Client: The target is a bacterial orotate phosphoribosyltransferase: MLMLEREKLARLIKKRSLKVADEPVFKLSSGKLSRYYVDLKQITFDPEGDYLIGKAMYELVKEFNPDACGGLTLGADPIAYAIAFVSLMDSNPIKPFVVRKEPKGHGMKRQIEGLLNPGERVAVLEDVVTTGSSALKAVKACREYGLEVIGVFAVVDREEGGRENIEKEGIPLYSLFKLSELL

The starting design is a 71-residue minibinder: HRLFDRDRDGRLSRKELKALFKLFRAFFIRHHADILDDDEGADEEEREEIKELIKNMSRLFEFVLEEMERQ

The two are predicted to dock like this:
């Protein structure tokens, strides 16, 4: 059953979120050119698609018993809330949160939005990991707030160095898919 | 810290689940509305993306509520 749901999600990602070119023509956030374009918002900005992603990510994240999940706005936001709602239906609440790109107001406490207390254990979310810089920015904000970061959890790992960069900081990366699995 | 007490079998009641759902929904709406009101928070393109996100998440909220009622 989980294998069938994973295959359904893979097909959806290939259909809606993945484009493949013969030559490296897609500019990545790193500045490099790639043959592969991945934009998960084509799924996460759709209620049914976001719900499917939320179910899959919840099954991954719940094994680590986090208190909360969230990431850098905006890509992580629909995923964090979809996980949170699925967790409620499983009677295993996981709180959603959002990390602002810039702190608001005074101090670092305003960079994280959610019902979180120092010492809580959190899963940092990404829709797509390329270099890992967005994930590490969220990790930094969580740690400065006093949270324990369990890991980074992504829908797609592009295999463009992000895993290595994140793991260098002592943080595991988990993903539903590697880009190579979707090709 | 738990937000609510569970019943004797360790499960949240439907009333508690709906309360948590409404609380999470309220946080989502407040946070993203606050970003839209912040003069220094987002440029025009980012503001349009946030509006689209709010619209689609509102539809997700309705979808989840219907699923909770079915179960």
């Amino acid at each position: 059953m989980l294998m069938l749901e994973r295959e359904k999600l893979a097909r959806l990602i290939k259909k809606r979120s993945l484009k493949v070119a013969d030559e490296p023509v897609f500019k990545l956030s790193s500045g490099k050119l790639s043959r592969y374009y991945v934009d998960l918002k084509q799924i996460t900005f759709d209620p049914e698609g976001d719900y499917l992603i939320g179910k899959a990510m919840y099954e991954l994240v719940k094994e680590f018993n986090p208190d909360a999940c969230g990431g850098l706005t905006l890509g992580a936001d629909p995923i964090a809330y979809a996980i949170a709602f699925v967790s409620l239906m499983d009677s295993n609440p996981i709180k959603p949160f959002v990390v602002r790109k810039e702190p608001k107001g005074h101090g670092m406490k305003r960079q994280i939005e959610g019902l979180l207390n120092p010492g809580e254990r959190v899963a940092v979310l990404e829709d797509v990991v390329t270099t890992g810089s967005s994930a590490l920015k969220a990790v930094k904000a969580c740690r400065e707030y006093g949270l324990e970061v369990i890991g980074v959890f992504a829908v797609v790992d592009r295999e463009e160095g992000g895993r290595e960069n994140i793991e260098k900081e002592g943080i595991p990366l988990y993903s539903l898919f590697k880009l190579s699995e979707l090709l | 810290h738990r937000l609510f007490d569970r019943d004797r079998d360790g499960r949240l009641s439907r009333k508690e689940l709906k309360a948590l759902f409404k609380l999470f929904r309220a946080f989502f709406i407040r946070h993203h509305a606050d970003i839209l009101d912040d003069d220094e928070g987002a440029d025009e393109e980012e503001r349009e993306e946030i509006k689209e996100l709010i619209k689609n998440m509102s539809r997700l909220f309705e979808f989840v509520l219907e699923e909770m009622e079915r179960q």

Where does it sit?

Consultant: Its two helices cover a largely nonpolar patch around the target's Tyr81, Phe85 and Leu88. The first also reaches target Val98, Arg100 and Glu113, the second runs past target Phe45, Tyr51 and Leu74, and the binder's opening loop lies by target Ser91 and Pro93. All structures and outcomes here are computed predictions, with no experiment to confirm them.

Client: What does changing phenylalanine 27 to glutamine, in the binder's first helix, do?

Consultant: It is predicted to improve binding. The phenylalanine only grazes target Tyr81, whereas glutamine rests against target Leu115, and binder Phe28 gains contact with target Asp77 and Val98. A slimmer side chain may let its neighbour settle. This mutant becomes the parent sequence, the basis for further changes and comparisons.

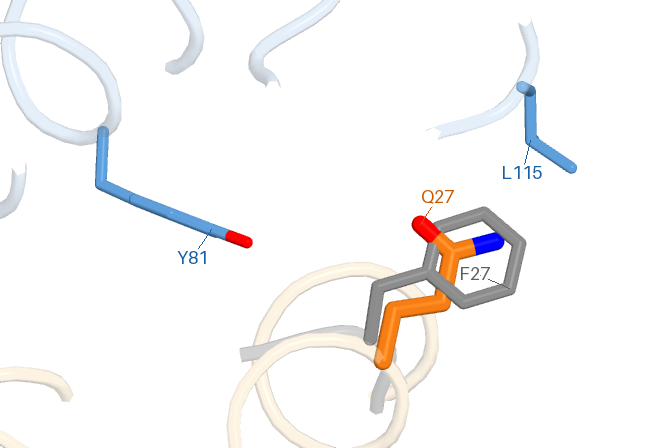
Phenylalanine 27 to glutamine, with the old side chain gray, the new one orange, and target Tyr81 and Leu115 blue. Only one of the repeated predictions is pictured each time, with dashes for its possible hydrogen bonds; only those that persist from model to model count as bonds in the text.

Client: And leucine 53 to lysine with phenylalanine 63 to arginine, in the second helix?

Consultant: That pair is predicted to impair binding. Lys53 hydrogen-bonds to the backbone of target Leu74 but loses leucine's contact with target Pro78, while Arg63 adds a salt bridge to target Glu48. Placing a charge among nonpolar residues may cost more than those bonds repay, though neither change is tested alone.

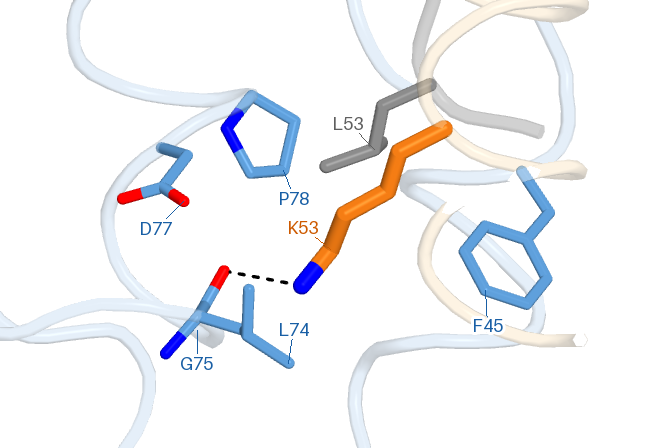
Leucine 53 to lysine, beside target Phe45, Leu74 and Pro78.

Client: What about leucine 20 to isoleucine and histidine 31 to glutamate, in the first helix?

Consultant: Predicted binding is about the same, so neither is kept. Both side chains at 20 touch target Leu88. Glu31 stops packing against target Arg100 but retains the backbone hydrogen bond to it, along with contacts to target Val98 and Glu113.

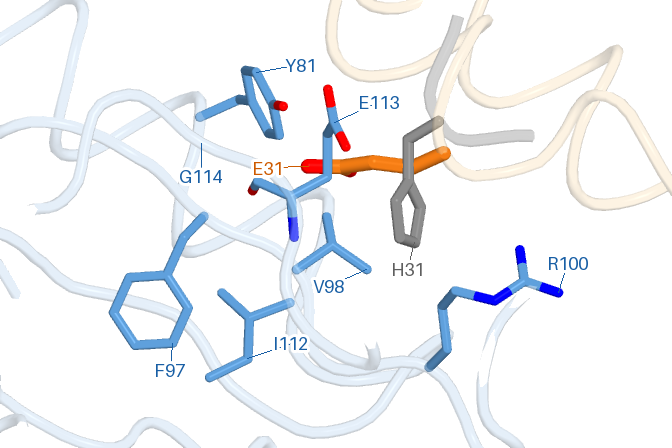
Histidine 31 to glutamate, among target Val98, Arg100 and Glu113.

Client: How about leucine 12 to tryptophan in the loop, with glutamate 52 to phenylalanine in the second helix?

Consultant: This mutant is predicted to impair binding severely. Trp12 stays on target Leu88 and adds a hydrogen bond to its backbone, and position 52 still meets target Phe45. Binder Glu49, however, loses its salt bridge to target Lys41. The bulky rings may disturb the fit, but the contacts hardly explain so large a drop.

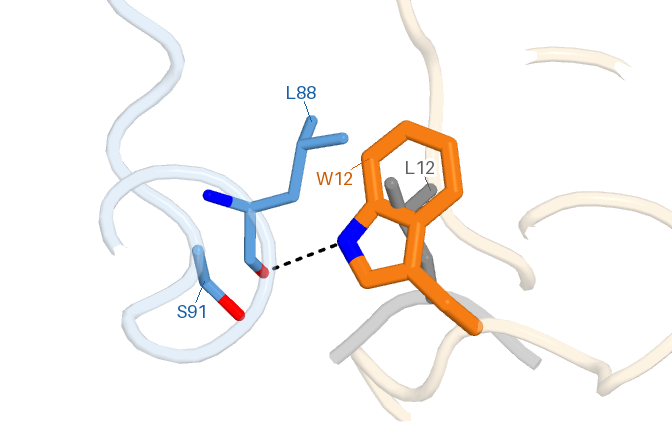
Leucine 12 to tryptophan, near target Leu88 and Ser91.

Client: And phenylalanine 28 to valine with glutamate 67 to leucine, one in each helix?

Consultant: Together they leave predicted binding roughly level, and the parent sequence stays. Val28 keeps target Tyr81 but no longer reaches Asp77 or Val98, while position 67 remains against target Tyr51. The binder also shifts on the target, which obscures each change's own effect.

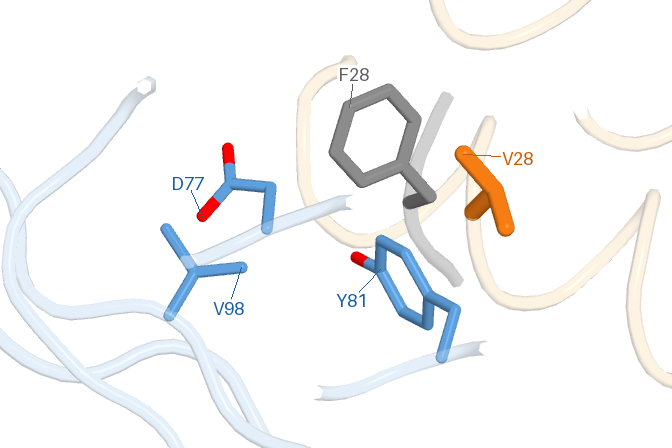
Phenylalanine 28 to valine, with target Asp77, Tyr81 and Val98.

Client: What comes of arginine 11 to tyrosine, in the loop, plus leucine 20 to isoleucine?

Consultant: No real difference is predicted, and neither is adopted. Either residue at 11 only brushes target Met89 and Ser91, and Ile20 again preserves the contact with target Leu88.

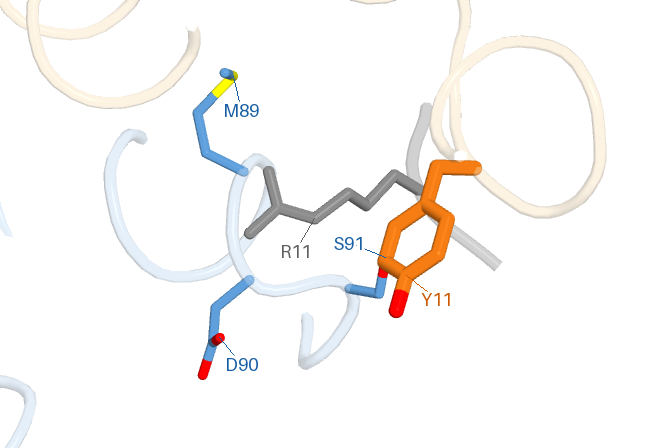
Arginine 11 to tyrosine, near target Met89 and Ser91.

Client: How does histidine 31 to aspartate fare with asparagine 56 to glutamine, in the second helix?

Consultant: It is predicted to impair binding greatly. Gln56 keeps the hydrogen bond to the backbone of target Phe45. Asp31 loses target Val98 and puts its negative charge close to target Glu113. Since glutamate is tolerated here, the likely trouble is where the shorter side chain holds its charge, together with the lost packing.

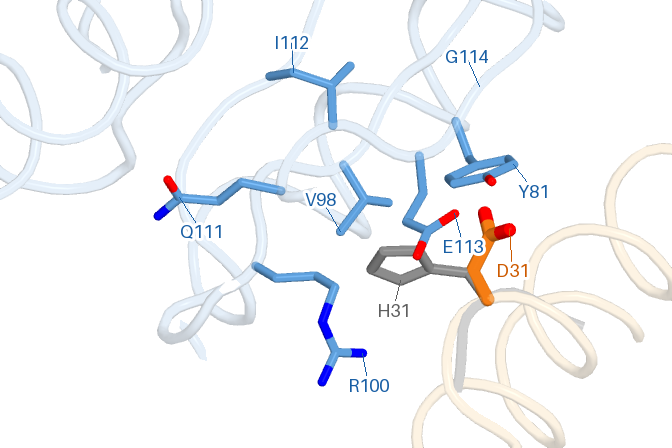
Histidine 31 to aspartate, among target Val98, Arg100 and Glu113.

Client: And leucine 3 to aspartate, in the loop, with histidine 31 to isoleucine?

Consultant: These are predicted to improve binding, and both enter the parent sequence. Position 3 has no lasting contact either way. Ile31 gives up target Arg100 but stays against Val98 and Glu113, and binder Phe21 gains target Leu88 and Met89. A compact nonpolar side chain plausibly suits the target's valine, although Asp3 may contribute indirectly.

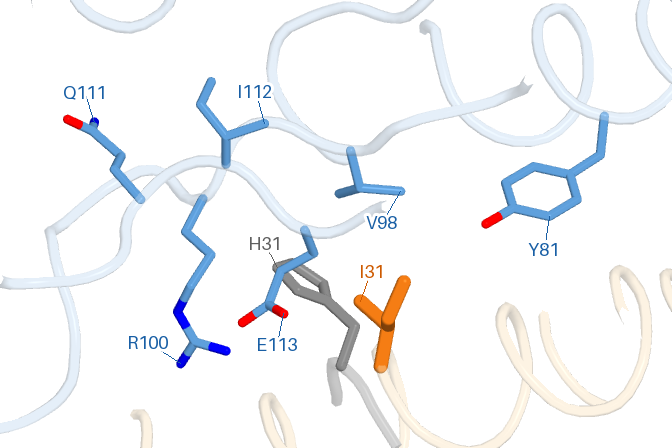
Histidine 31 to isoleucine, among target Val98, Arg100 and Glu113.

Client: What does phenylalanine 28 to valine do by itself on this parent sequence?

Consultant: Here it is predicted to impair binding sharply. Valine keeps target Tyr81 and loses Asp77, while binder Gln27 loses a hydrogen bond to that tyrosine. The ring may support the packing around it. The earlier, tolerated valine comes with different residues at binder positions 3, 31 and 67 and a shifted pose, so context seems to matter.

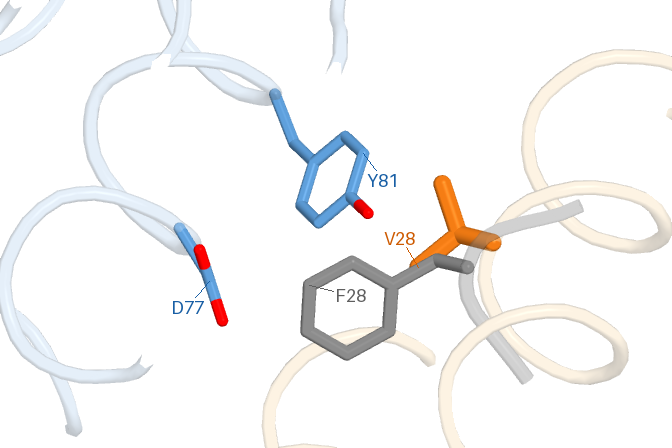
Phenylalanine 28 to valine, beside target Asp77 and Tyr81.

Client: And isoleucine 31 to methionine alone?

Consultant: That change is predicted to impair binding heavily. Methionine still touches target Glu113 but trades Val98 for Tyr81. Being nonpolar is evidently not enough. Both methionine and aspartate lose target Val98, whereas histidine, glutamate and isoleucine hold it, which suggests that this contact matters.

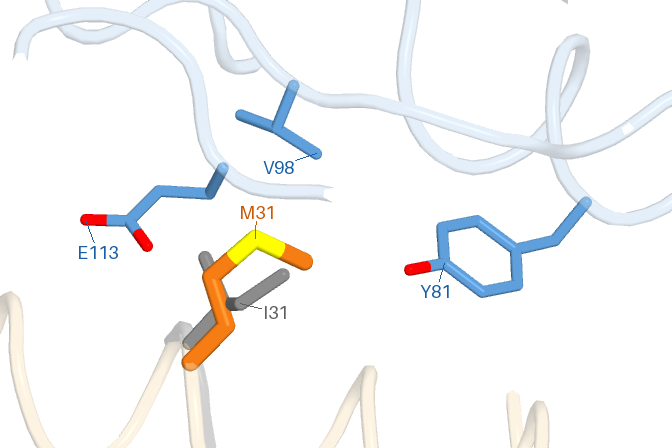
Isoleucine 31 to methionine, with target Tyr81, Val98 and Glu113.

Client: What about arginine 11 to serine with glutamine 27 to asparagine?

Consultant: The combination is predicted to impair binding. Ser11 lacks the hydrogen bond that arginine now makes to the backbone of target Met89, and scarcely reaches Ser91. Asn27 still bonds to target Tyr81, perhaps at some cost to the fit given its shorter reach. Either change could be responsible.

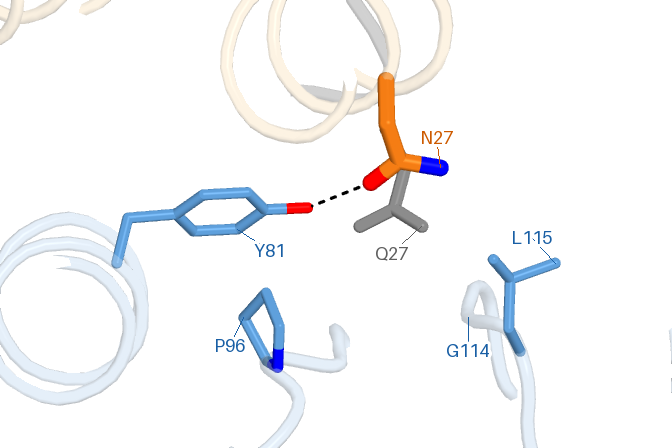
Glutamine 27 to asparagine, near target Tyr81, Pro96 and Leu115.

Client: And arginine 6 to tyrosine in the loop, with methionine 57 to valine in the second helix?

Consultant: Predicted binding hardly moves, so the parent sequence stands. Arg6 has no stable contact here, and tyrosine only skims target Ser91 and Pro93. Val57 gives up methionine's contacts with target Tyr81 and Phe85, suggesting that those are dispensable in this setting.

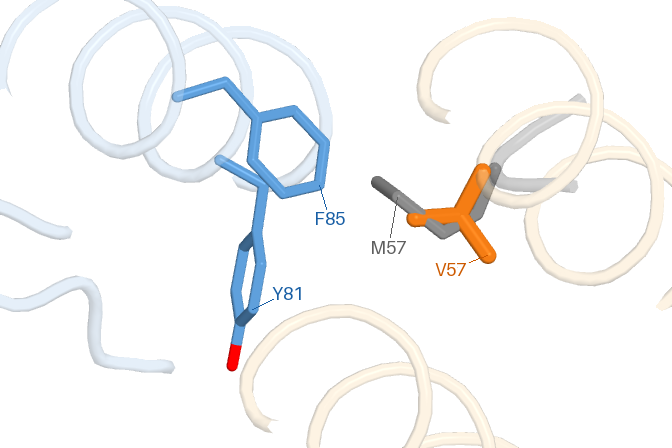
Methionine 57 to valine, beside target Tyr81 and Phe85.

Client: How about phenylalanine 4 to tryptophan in the loop, with leucine 17 to glutamine in the first helix?

Consultant: This mutant is predicted to improve binding and becomes the parent sequence. Trp4 lies against target Pro93, where phenylalanine has no consistent contact. Gln17 keeps leucine's contact with target Leu88 and adds a hydrogen bond to its backbone. Aromatic rings pair well with proline, and amides with exposed backbone, so either or both may help.

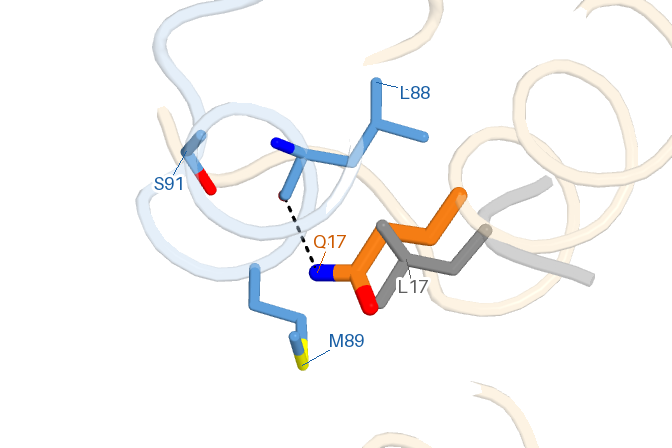
Leucine 17 to glutamine, with target Leu88, Met89 and Ser91.

Client: What happens with arginine 6 to lysine and leucine 20 to tyrosine?

Consultant: Binding is predicted to stay much the same, and neither carries forward. Lys6 makes the hydrogen bond to the backbone of target Ser91 that arginine makes in this parent sequence. Tyr20 rests on target Leu88 as leucine does, so that position seems to have room.

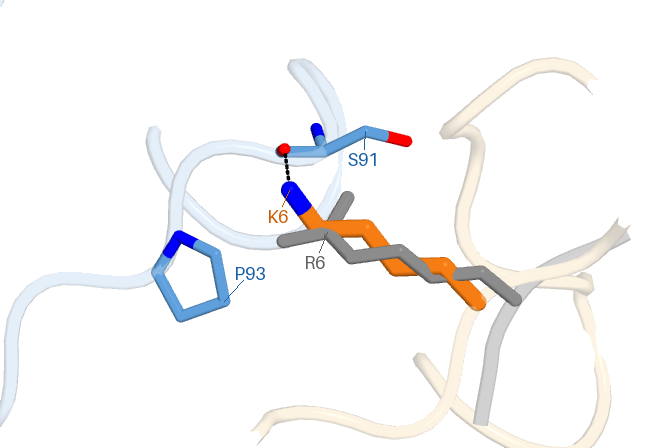
Arginine 6 to lysine, near target Ser91 and Pro93.

Client: And phenylalanine 24 to proline, in the first helix, with methionine 57 to serine?

Consultant: They are predicted to impair binding drastically. Phe24 nestles among target Tyr81, Ala84, Phe85, Leu88, Lys95 and Pro96, while proline retains only Phe85 and tends to disrupt helices. Ser57 loses its contacts too, but so does the tolerated valine, making proline the likelier cause.

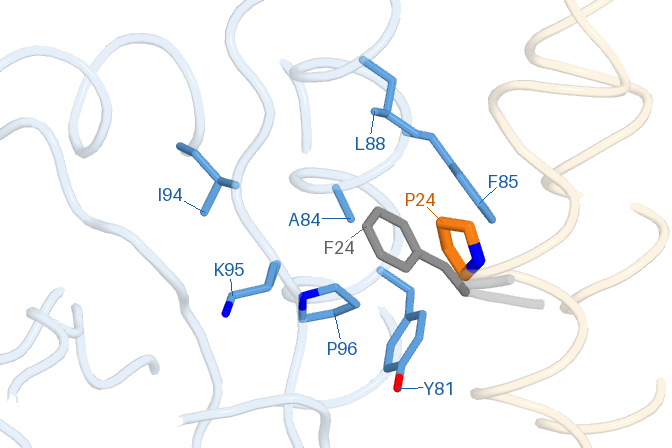
Phenylalanine 24 to proline, among target Tyr81, Phe85, Leu88 and Pro96.

Client: What does asparagine 56 to glutamine do alone?

Consultant: It leaves predicted binding essentially unchanged and is not kept. Both amides lie against target Phe45. That points to Asp31 as the problem in the earlier pairing, though the parent sequence differs.

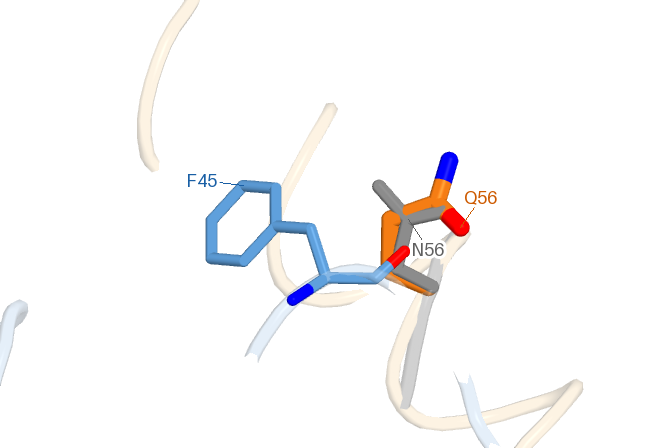
Asparagine 56 to glutamine, beside target Phe45.

Client: Which design comes out best?

Consultant: This one, predicted to bind far better than the start: HRDWDRDRDGRLSRKEQKALFKLFRAQFIRIHADILDDDEGADEEEREEIKELIKNMSRLFEFVLEEMERQ

It carries leucine 3 to aspartate, phenylalanine 4 to tryptophan, leucine 17 to glutamine, phenylalanine 27 to glutamine and histidine 31 to isoleucine, and its interface is modelled with confidence.

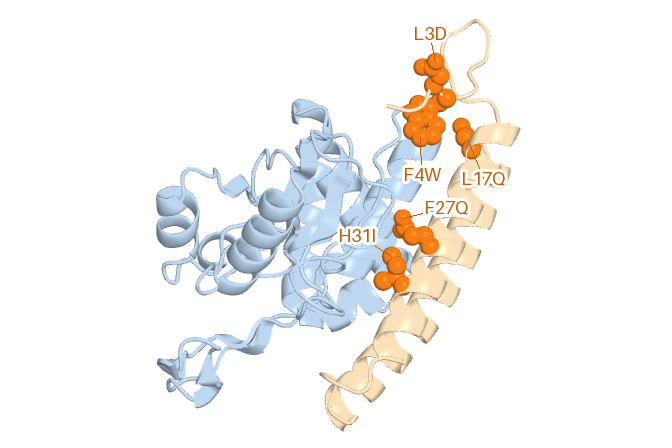
The final complex, with the target pale blue, the binder pale orange and the changed side chains as orange spheres.

Client: So what does this target want from a binder?

Consultant: The predictions favor a nonpolar centre, with binder Phe24 in the hollow by target Phe85 and Leu88, binder Phe28 on target Tyr81, and binder Leu53 by target Phe45 and Pro78. They favor glutamine at 27, which can hydrogen-bond to target Tyr81, and a side chain at 31 that holds target Val98, as isoleucine does. At the edge, binder Trp4 and Gln17 are favored as a pair, while binder Asp34, Asp38, Glu46 and Glu49 meet the target's lysines and arginines.

Binder positions 6, 20 and 56 appear tolerant. The predictions argue against proline at 24, aspartate or methionine at 31, and valine at 28 alongside Ile31. They also disfavor three pairings whose members remain unseparated: serine at 11 with asparagine at 27, large rings at 12 and 52, and positive charges at 53 and 63, even though those charges add polar bonds.